An isoleucine sits on a loop of the target, just after a methionine and an aspartate, and both chains of the starting antibody Fv close around it. The target is an I78 family peptidase inhibitor from Pseudomonas, or possibly one domain of it. Every structure and binding outcome here is a computer prediction, and none is measured.

Target sequence: MENCIDLTTSVQHLIGTRYVESVKAYILEMTGLMSVIGPNDISTMDIRTDRIYVDVDEAGNISRLRIG

Starting design: VH: QVQLQQSGPRLVRPSQTLSLTCAISGDSISITNAMWSWIRQSPSRGLEWLGRTYYNSKWKNDYAVSVKSRITVNPDTSRNQFTLQLNSVTPEDTALYYCARVLVEDGQPRHSALGYWGQGTLVTVSS VL: QSALTQPASVSGSPGQSITISCTGTSSDIGAYNWVNWYQQHPDKAPKVLLYEVDYRPSGVSSRFSGSKSGNTASLTISGLQAEDQADYHCSSLDGNLNTVFGGGTKLTVL

Predicted starting complex, target first:
């Protein structure tokens, strides 16, 4: 039975913490995903299920982790 | 700001090809930072996504199963526009047709959402 | 086949709150956070109201909020106003990453 798949569950504790570039490696290790796109990165314009984006608020804290 | 302007014939006879154009201003189609879609709307079916074009190493398309055998969506980088062709139309293809572009928020595309829409073109298929 | 299911109509009085549901399957709404909501006034193109479950684009009132539980997403409009009378559409990506829409919900403000 397919349930809601939230591939970001293992890193949800990062919400509210400051984004630094070194956190990308941690995100990849914890999620097993293929790539991570930080707030200032450029990505290809396809839709992927193995790629995670990190959004930040005005203070530079992680506000959302999203698959796309 | 991004604007989408639609053009094309408003009456098409059955068995012919429906062709519509979506011209883009305020942004460029020629770079690989967006997805461009066609959607139609009818009273009986509501909103129905038809397909998209986007660049990933080359121009690619995704099409809805319901129209996949009859649809083509093409970018035209020289004219900064993209087109819809729907072959072998029937009266059931009568609808209000929209073009649309992916939503961009905080400088990032939100791939699942359609943030910029054309004005709509009502196309009637009848003899 | 996984058309998204919305109620055909809902109604409410000015100042009240209403909720519009959008039910899909484990392969679309249940799989990822890709549900979006559009508002459409008569003779106008749809306008994105919420994206990715609960995010509001710049310029959209905080009276509009979204949530998701299992295979069902919800749009909540608080403090209903006359101008909220419109059609509301949900969308998601399906298991093939193609876009699908709900059937639409007509909101009447009485």
């Amino acid at each position: 039975m397919e349930n809601c798949i939230d591939l970001t569950t293992s890193v949800q504790h990062l919400i509210g913490t400051r984004y630094v570039e070194s956190v990308k490696a941690y995100i990849l290790e914890m999620t097993g995903l293929m790539s991570v796109i930080g707030p200032n990165d450029i990505s290809t314009m396809d839709i992927r299920t193995d790629r995670i984006y990190v959004d930040v608020d005005e203070a530079g804290n992680i506000s959302r982790l999203r698959i796309g | 700001q991004v604007q989408l302007q639609q053009s094309g014939p408003r009456l098409v006879r059955p068995s012919q090809t429906l062709s519509l154009t979506c011209a883009i201003s305020g942004d460029s189609i020629s770079i690989t930072n967006a997805m461009w879609s066609w959607i139609r709307q009818s009273p009986s079916r509501g909103l129905e996504w038809l397909g998209r074009t986007y660049y990933n190493s080359k121009w690619k398309n995704d099409y809805a199963v319901s129209v996949k055998s009859r649809i083509t969506v093409n970018p035209d980088t020289s004219r900064n526009q993209f087109t819809l062709q729907l072959n072998s139309v029937t009266p059931e293809d009568t609808a209000l047709y929209y073009c649309a572009r992916v939503l961009v928020e905080d400088g990032q595309p939100r791939h699942s959402a359609l943030g910029y829409w054309g004005q709509g073109t009502l196309v009637t298929v009848s003899s | 086949q996984s058309a998204l299911t919305q109620p055909a109509s809902v109604s409410g009085s000015p100042g009240q709150s209403i909720t519009i549901s959008c039910t899909g399957t484990s392969s679309d709404i249940g799989a990822y956070n890709w549900v979006n909501w559009y508002q459409q006034h008569p003779d106008k193109a749809p306008k994105v109201l919420l994206y990715e479950v609960d995010y509001r684009p710049s310029g959209v009132s905080s009276r509009f909020s979204g949530s998701k539980s299992g295979n069902t997403a919800s749009l909540t409009i608080s403090g209903l106003q006359a101008e909220d009378q419109a059609d509301y559409h949900c969308s998601s990506l399906d298991g093939n990453l193609n876009t699908v829409f709900g059937g639409g919900t007509k909101l009447t403000v009485l």

Numbering runs sequentially along each chain and follows no antibody scheme. That isoleucine is target I47. The heavy chain covers its neighbours, target M45 and D46, while the light chain reaches target T49, R64 and I67. Each trial modifies the current lead, initially this starting design.

What happens with heavy-chain Q108→E and light-chain W34→F? Predicted binding is reduced. The tryptophan rests against target I47 and I67 and hydrogen-bonds to the I67 backbone, whereas phenylalanine, with no ring NH to donate, meets only target G68. That lost bond is a plausible cause, but the glutamate also grazes less of the target than the glutamine, and heavy-chain H111 leaves target Y53.

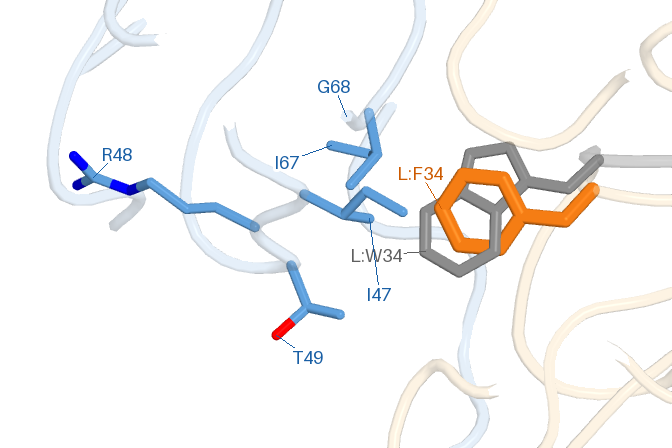
Light-chain W34→F is shown with the old side chain in gray, the new one in orange, and target residues including I47, I67 and G68 in blue. Here and below, any dashes link polar atoms that lie close in one sampled model; the discussion ignores those that don't recur across predictions.

How does the design fare with heavy-chain R52→V and light-chain G30→L? The pair is predicted to destabilize the complex. The arginine only brushes target I47, and the glycine target N3 and I5. The variant cannot be placed reliably, and such faint contacts do not explain the loss.

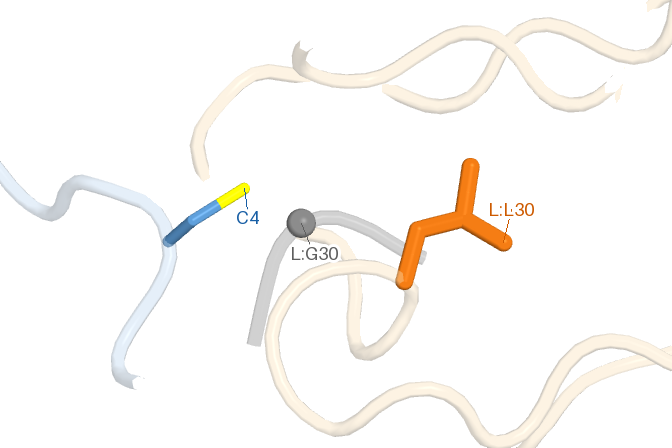
Light-chain G30→L appears near target C4, with the variant laid onto the earlier design's pose.

What about light-chain S27→A, L93→W and L97→I? Predicted binding is greatly reduced, and no dependable pose emerges. The serine has no lasting contact, but both leucines press against target I47. A bulky indole or a side chain branched nearer the backbone may fit poorly there, even though each is hydrophobic.

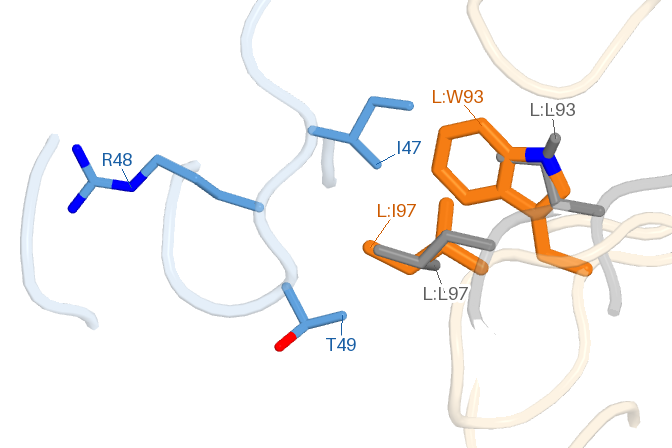
Light-chain L93→W and L97→I are drawn with target I47, R48 and T49.

Where do heavy-chain T32→S, N33→T and H111→P take the design? Predicted binding is essentially unchanged, so the current lead stays. Heavy-chain positions 32 and 33 at most skim target M45. The histidine lies against target M45, I47 and Y53, while proline keeps only I47, which suggests that the histidine's other contacts add little or that the accompanying substitutions compensate.

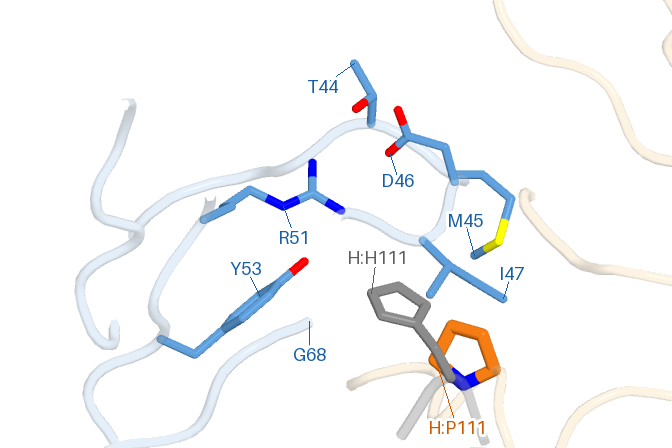
Heavy-chain H111→P is shown among target residues including M45, I47 and Y53.

What follows from heavy-chain Q108→D with light-chain W34→Y? These are predicted to destabilize the complex severely, leaving its geometry uncertain. Tyrosine can donate a hydrogen bond, but from a different position than tryptophan, so it may miss the target I67 backbone. The aspartate could also be unwelcome near target D41, which the glutamine lightly touches.

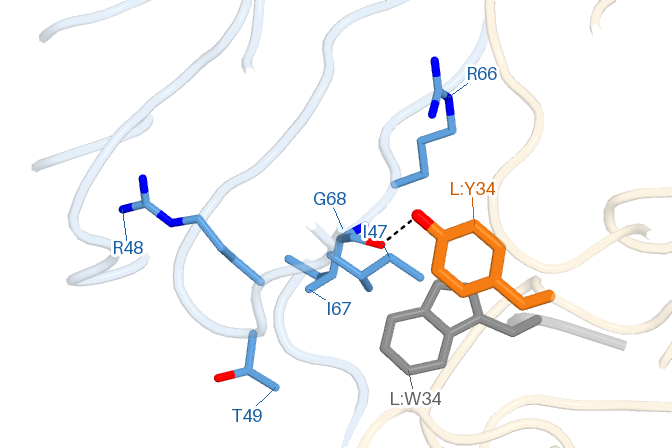
Light-chain W34→Y appears with target I47, R66, I67 and G68.

How do light-chain S26→V and E52→A affect the complex? Predicted binding is sharply reduced, with no trustworthy pose. The serine makes no consistent contact, whereas the glutamate holds target R64 through a salt bridge and a backbone hydrogen bond. Removing its charge beside this basic strand is the likelier cause.

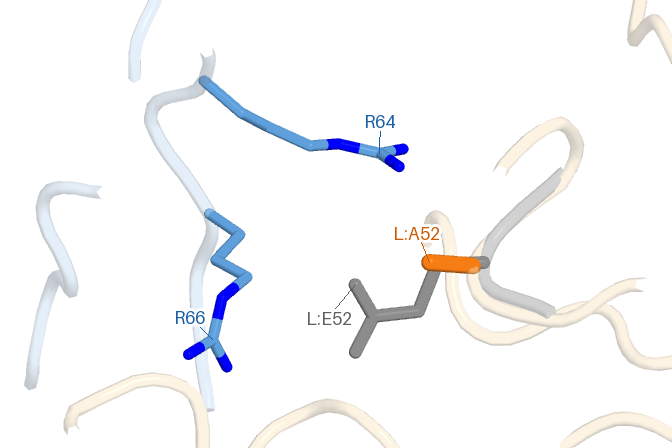
Light-chain E52→A is overlaid on the earlier design's pose beside target R64 and R66.

What comes of heavy-chain N33→L and H111→F? Predicted binding is improved, and this variant becomes the current lead. Leucine settles against target M45, which the asparagine hardly reaches. Phenylalanine keeps target M45 and I47 and trades Y53 for D46, although heavy-chain Y54 loses its own contact with that aspartate. More nonpolar surface probably suits the methionine and isoleucine, but neither substitution can take the credit alone.

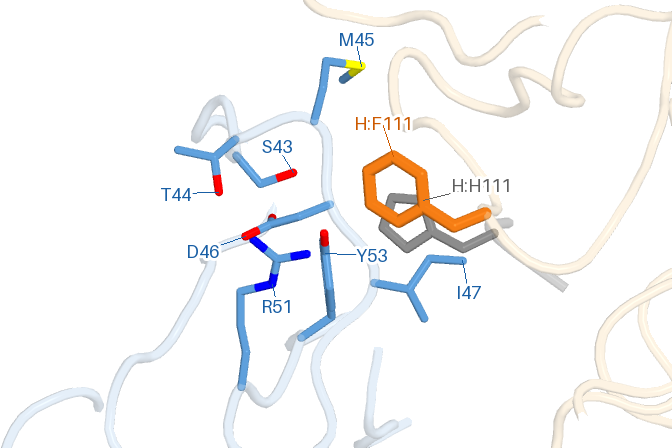
Heavy-chain H111→F is drawn with target M45, D46, I47 and Y53.

What if heavy-chain L33→F and Y54→W join light-chain G30→I? The combination is predicted to destabilize the complex strongly, and its arrangement is unresolved. The leucine rests on target M45, the tyrosine skims that same residue, and the glycine just reaches target N3. Every replacement is larger, so crowding is a reasonable guess.

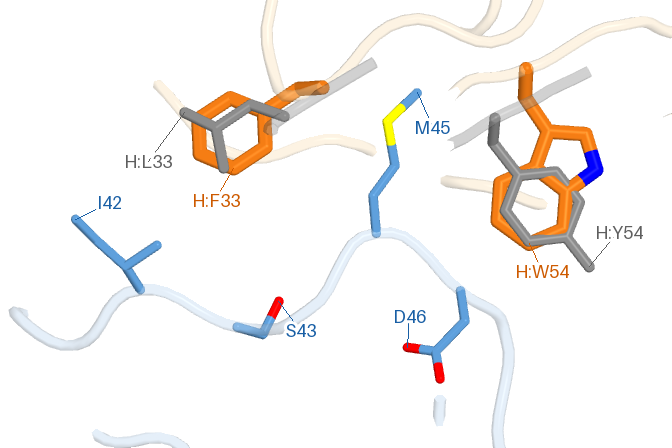
Heavy-chain L33→F and Y54→W appear beside target I42, S43, M45 and D46.

How do heavy-chain R110→K and F111→M fare with light-chain Y32→G? Predicted binding is much reduced, and the model settles on no clear pose. Glycine removes the ring that covers target L7, T49 and I67, while methionine puts a flexible chain in place of the ring on target M45, D46 and I47. Either could be costly, and lysine retains the positive charge near target R66.

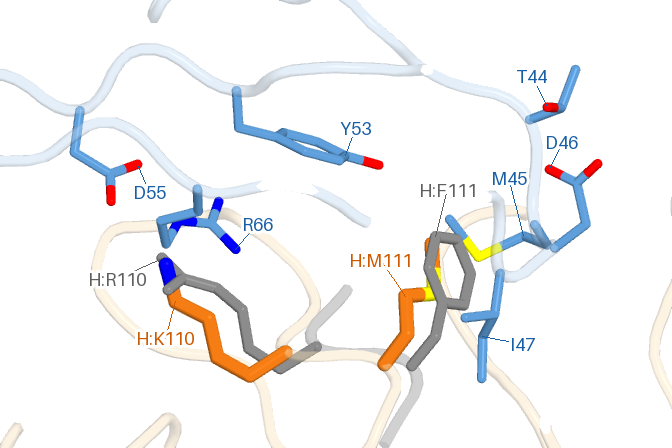
Heavy-chain R110→K and F111→M are shown with target M45, I47, D55 and R66.

What is the effect of heavy-chain F111→Y with light-chain G30→M? Predicted binding is reduced. Tyrosine preserves the phenylalanine's packing and adds a hydrogen bond to the target T44 backbone, and heavy-chain N56 gains one to the target M45 backbone. The new methionine makes no regular contact. These contacts do not explain the loss, though a new hydrogen bond need not repay the cost of stripping water from a hydroxyl.

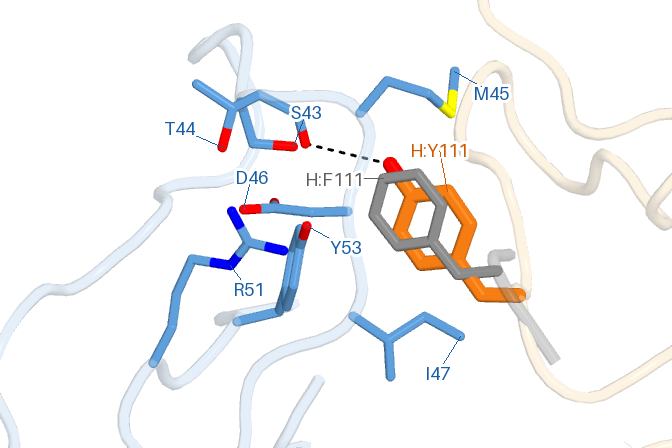
Heavy-chain F111→Y appears with target T44, M45, D46 and I47.

And heavy-chain N56→E with light-chain E52→R? They are predicted to destabilize the complex greatly, and no reliable structure results. The asparagine hydrogen-bonds to target D46, so glutamate would set acid against acid. In the current lead, light-chain E52 forms a salt bridge with target R66 and a backbone hydrogen bond with R64, so arginine would face other arginines. Repulsion is plausible at both places.

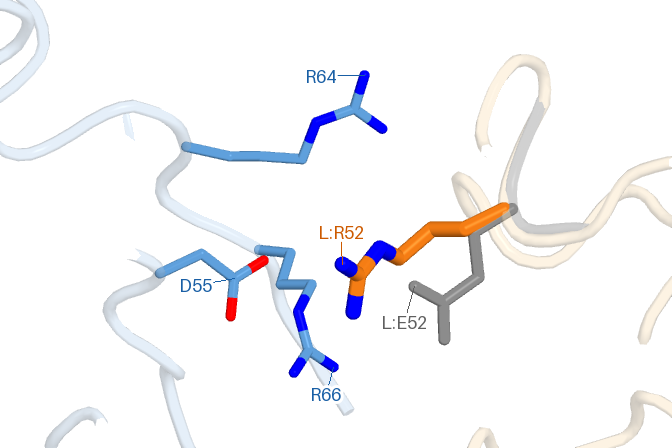
Light-chain E52→R is placed on the earlier design's pose near target D55, R64 and R66.

What do heavy-chain R110→S and F111→P do together? Predicted binding is steeply reduced, and the variant's placement is uncertain. Serine removes a like charge near target R66 but is probably too short to pack against it as arginine does. Proline is unlikely to match the phenylalanine's coverage of target M45, D46 and I47.

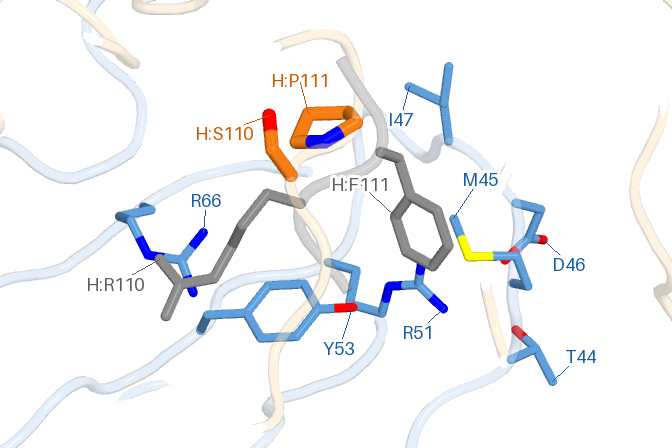
Heavy-chain R110→S and F111→P are drawn with target M45, I47, Y53 and R66.

What if heavy-chain F111→P comes with heavy-chain R110→Y and light-chain Y32→L? This trial is predicted to destabilize the complex. The new tyrosine lies on target R66 and hydrogen-bonds to D55, but proline retains only target I47, and leucine only target I67. Heavy-chain L33 leaves target M45, and heavy-chain Q108 loses its bond to the target D41 backbone. Those losses seem to outweigh the gains, which include heavy-chain Y54 meeting target D46 and light-chain W34 meeting target I47.

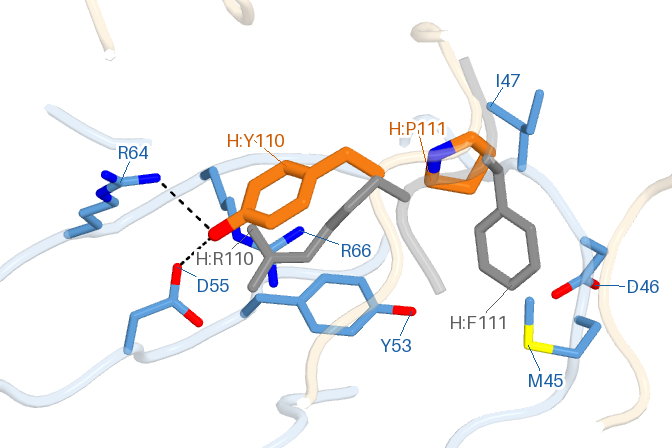
Heavy-chain R110→Y and F111→P appear with target M45, I47, D55 and R66.

How does the complex respond to heavy-chain P109→N and R110→D? Its predicted binding is reduced. Aspartate might seem a natural partner for target R66, yet it makes no persistent contact. Asparagine gains a backbone hydrogen bond to R66 but gives up the proline's packing on target M45. Heavy-chain Q108 again loses target D41, while light-chain W34 gains target I47. A complementary charge apparently offers little unless it reaches its partner.

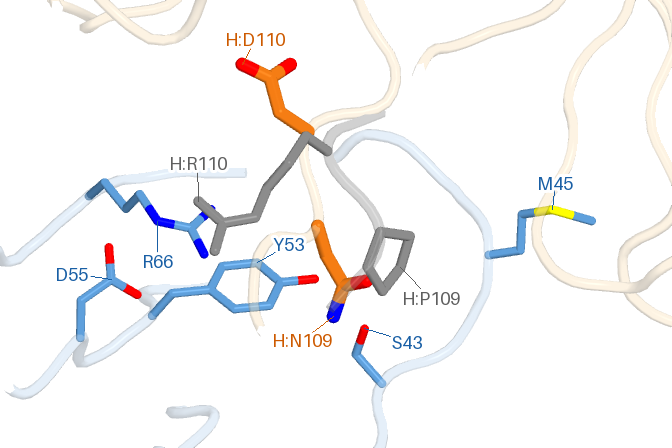
Heavy-chain P109→N and R110→D are shown near target M45, Y53, D55 and R66.

What about heavy-chain T32→W and R110→I with light-chain N98→L? Together they are predicted to stabilize the complex, and all three pass into the current lead. Isoleucine stays against target R66, whose side chain has a nonpolar stem, without bringing a repelling charge. That is an appealing explanation, though the tryptophan, now grazing target M45, may contribute. Light-chain position 98 has no sustained contact before or after.

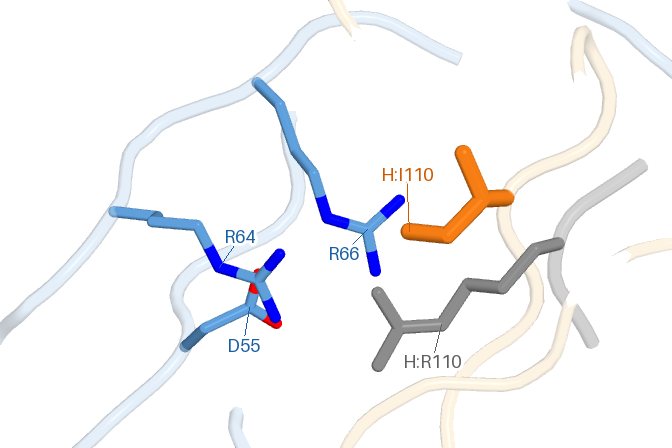
Heavy-chain R110→I is drawn beside target D55, R64 and R66.

Where do heavy-chain M35→L and light-chain Y32→F leave the design? Predicted binding is improved, and both substitutions are carried forward. Phenylalanine keeps target T49 and adds I67. Leucine touches only target M45, where the methionine also reaches D46 and I47. Nearby, heavy-chain Y54 gains target M45 and D46, heavy-chain N56 shifts from target M45 to T44, and heavy-chain F111 releases target D46. The benefit may lie in this repacking, the less polar ring, or both.

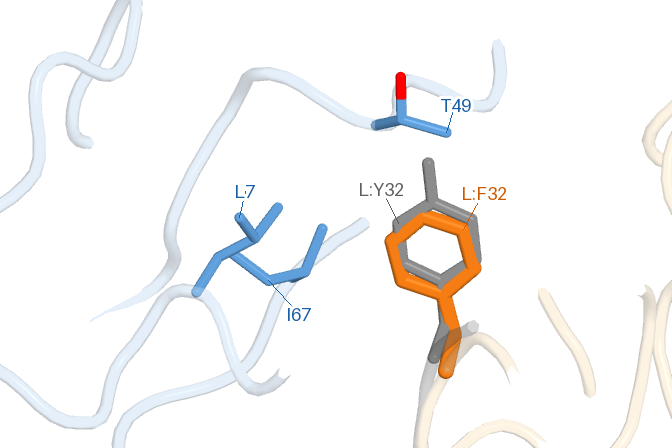
Light-chain Y32→F appears with target L7, T49 and I67.

What results from heavy-chain K60→Q and D106→G with light-chain A31→I? The set is predicted to stabilize the complex, making this the current lead. Neither heavy-chain position engages the target steadily before or after, and isoleucine, like alanine, only brushes target I5. The contacts leave this gain unexplained.

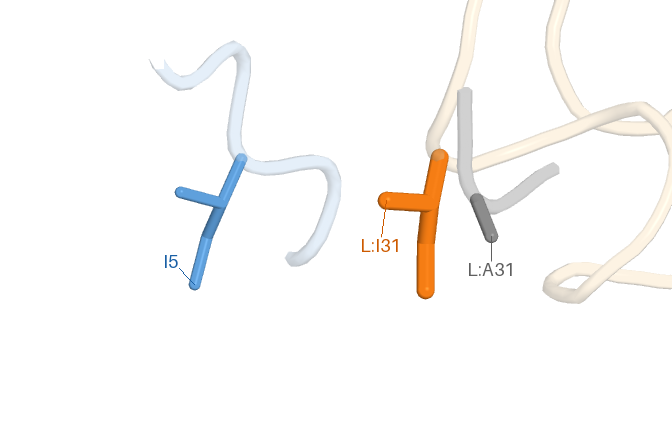
Light-chain A31→I is shown next to target I5.

This design is the best overall, with predicted binding greatly improved over the start and a confidently modelled interface. It carries heavy-chain T32→W, N33→L, M35→L, K60→Q, D106→G, R110→I and H111→F, plus light-chain A31→I, Y32→F and N98→L.

Final design: VH: QVQLQQSGPRLVRPSQTLSLTCAISGDSISIWLALWSWIRQSPSRGLEWLGRTYYNSKWQNDYAVSVKSRITVNPDTSRNQFTLQLNSVTPEDTALYYCARVLVEGGQPIFSALGYWGQGTLVTVSS VL: QSALTQPASVSGSPGQSITISCTGTSSDIGIFNWVNWYQQHPDKAPKVLLYEVDYRPSGVSSRFSGSKSGNTASLTISGLQAEDQADYHCSSLDGNLLTVFGGGTKLTVL

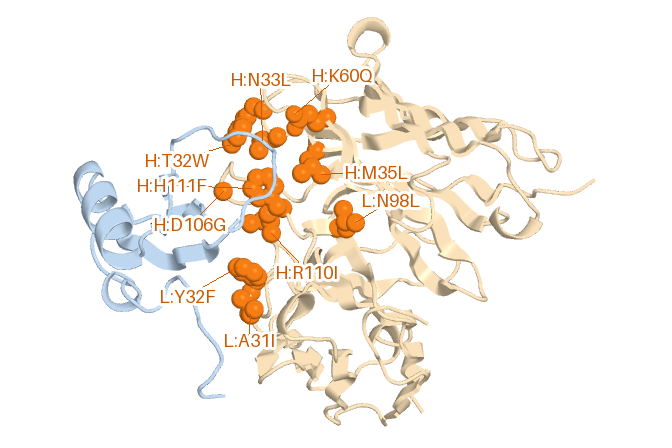
The whole final complex is shown with the target in pale blue, the binder in pale orange, and side chains that differ from the start as orange spheres.

So what does this target want from a binder? The predictions favor nonpolar cover for its loop: heavy-chain L35, P109 and F111 on target M45, with that same phenylalanine and light-chain L93 and L97 around target I47. Heavy-chain W32 lies on target I42, and uncharged heavy-chain Y54 and N56 meet target D46. Along the target's strand, they favor acidic light-chain E52 at R64, nonpolar heavy-chain I110 at R66, and aromatic light-chain F32 at I67. Light-chain W34 and heavy-chain Q108 supply hydrogen bonds to the target backbone.

Because every trial combines substitutions, each single preference remains an inference. With that caution, the predictions argue against acids at heavy-chain 56, 108 and 110, removing the acid at light-chain 52, replacing the light-chain 34 tryptophan, stripping the ring from light-chain 32, and reshaping the leucines that hold target I47.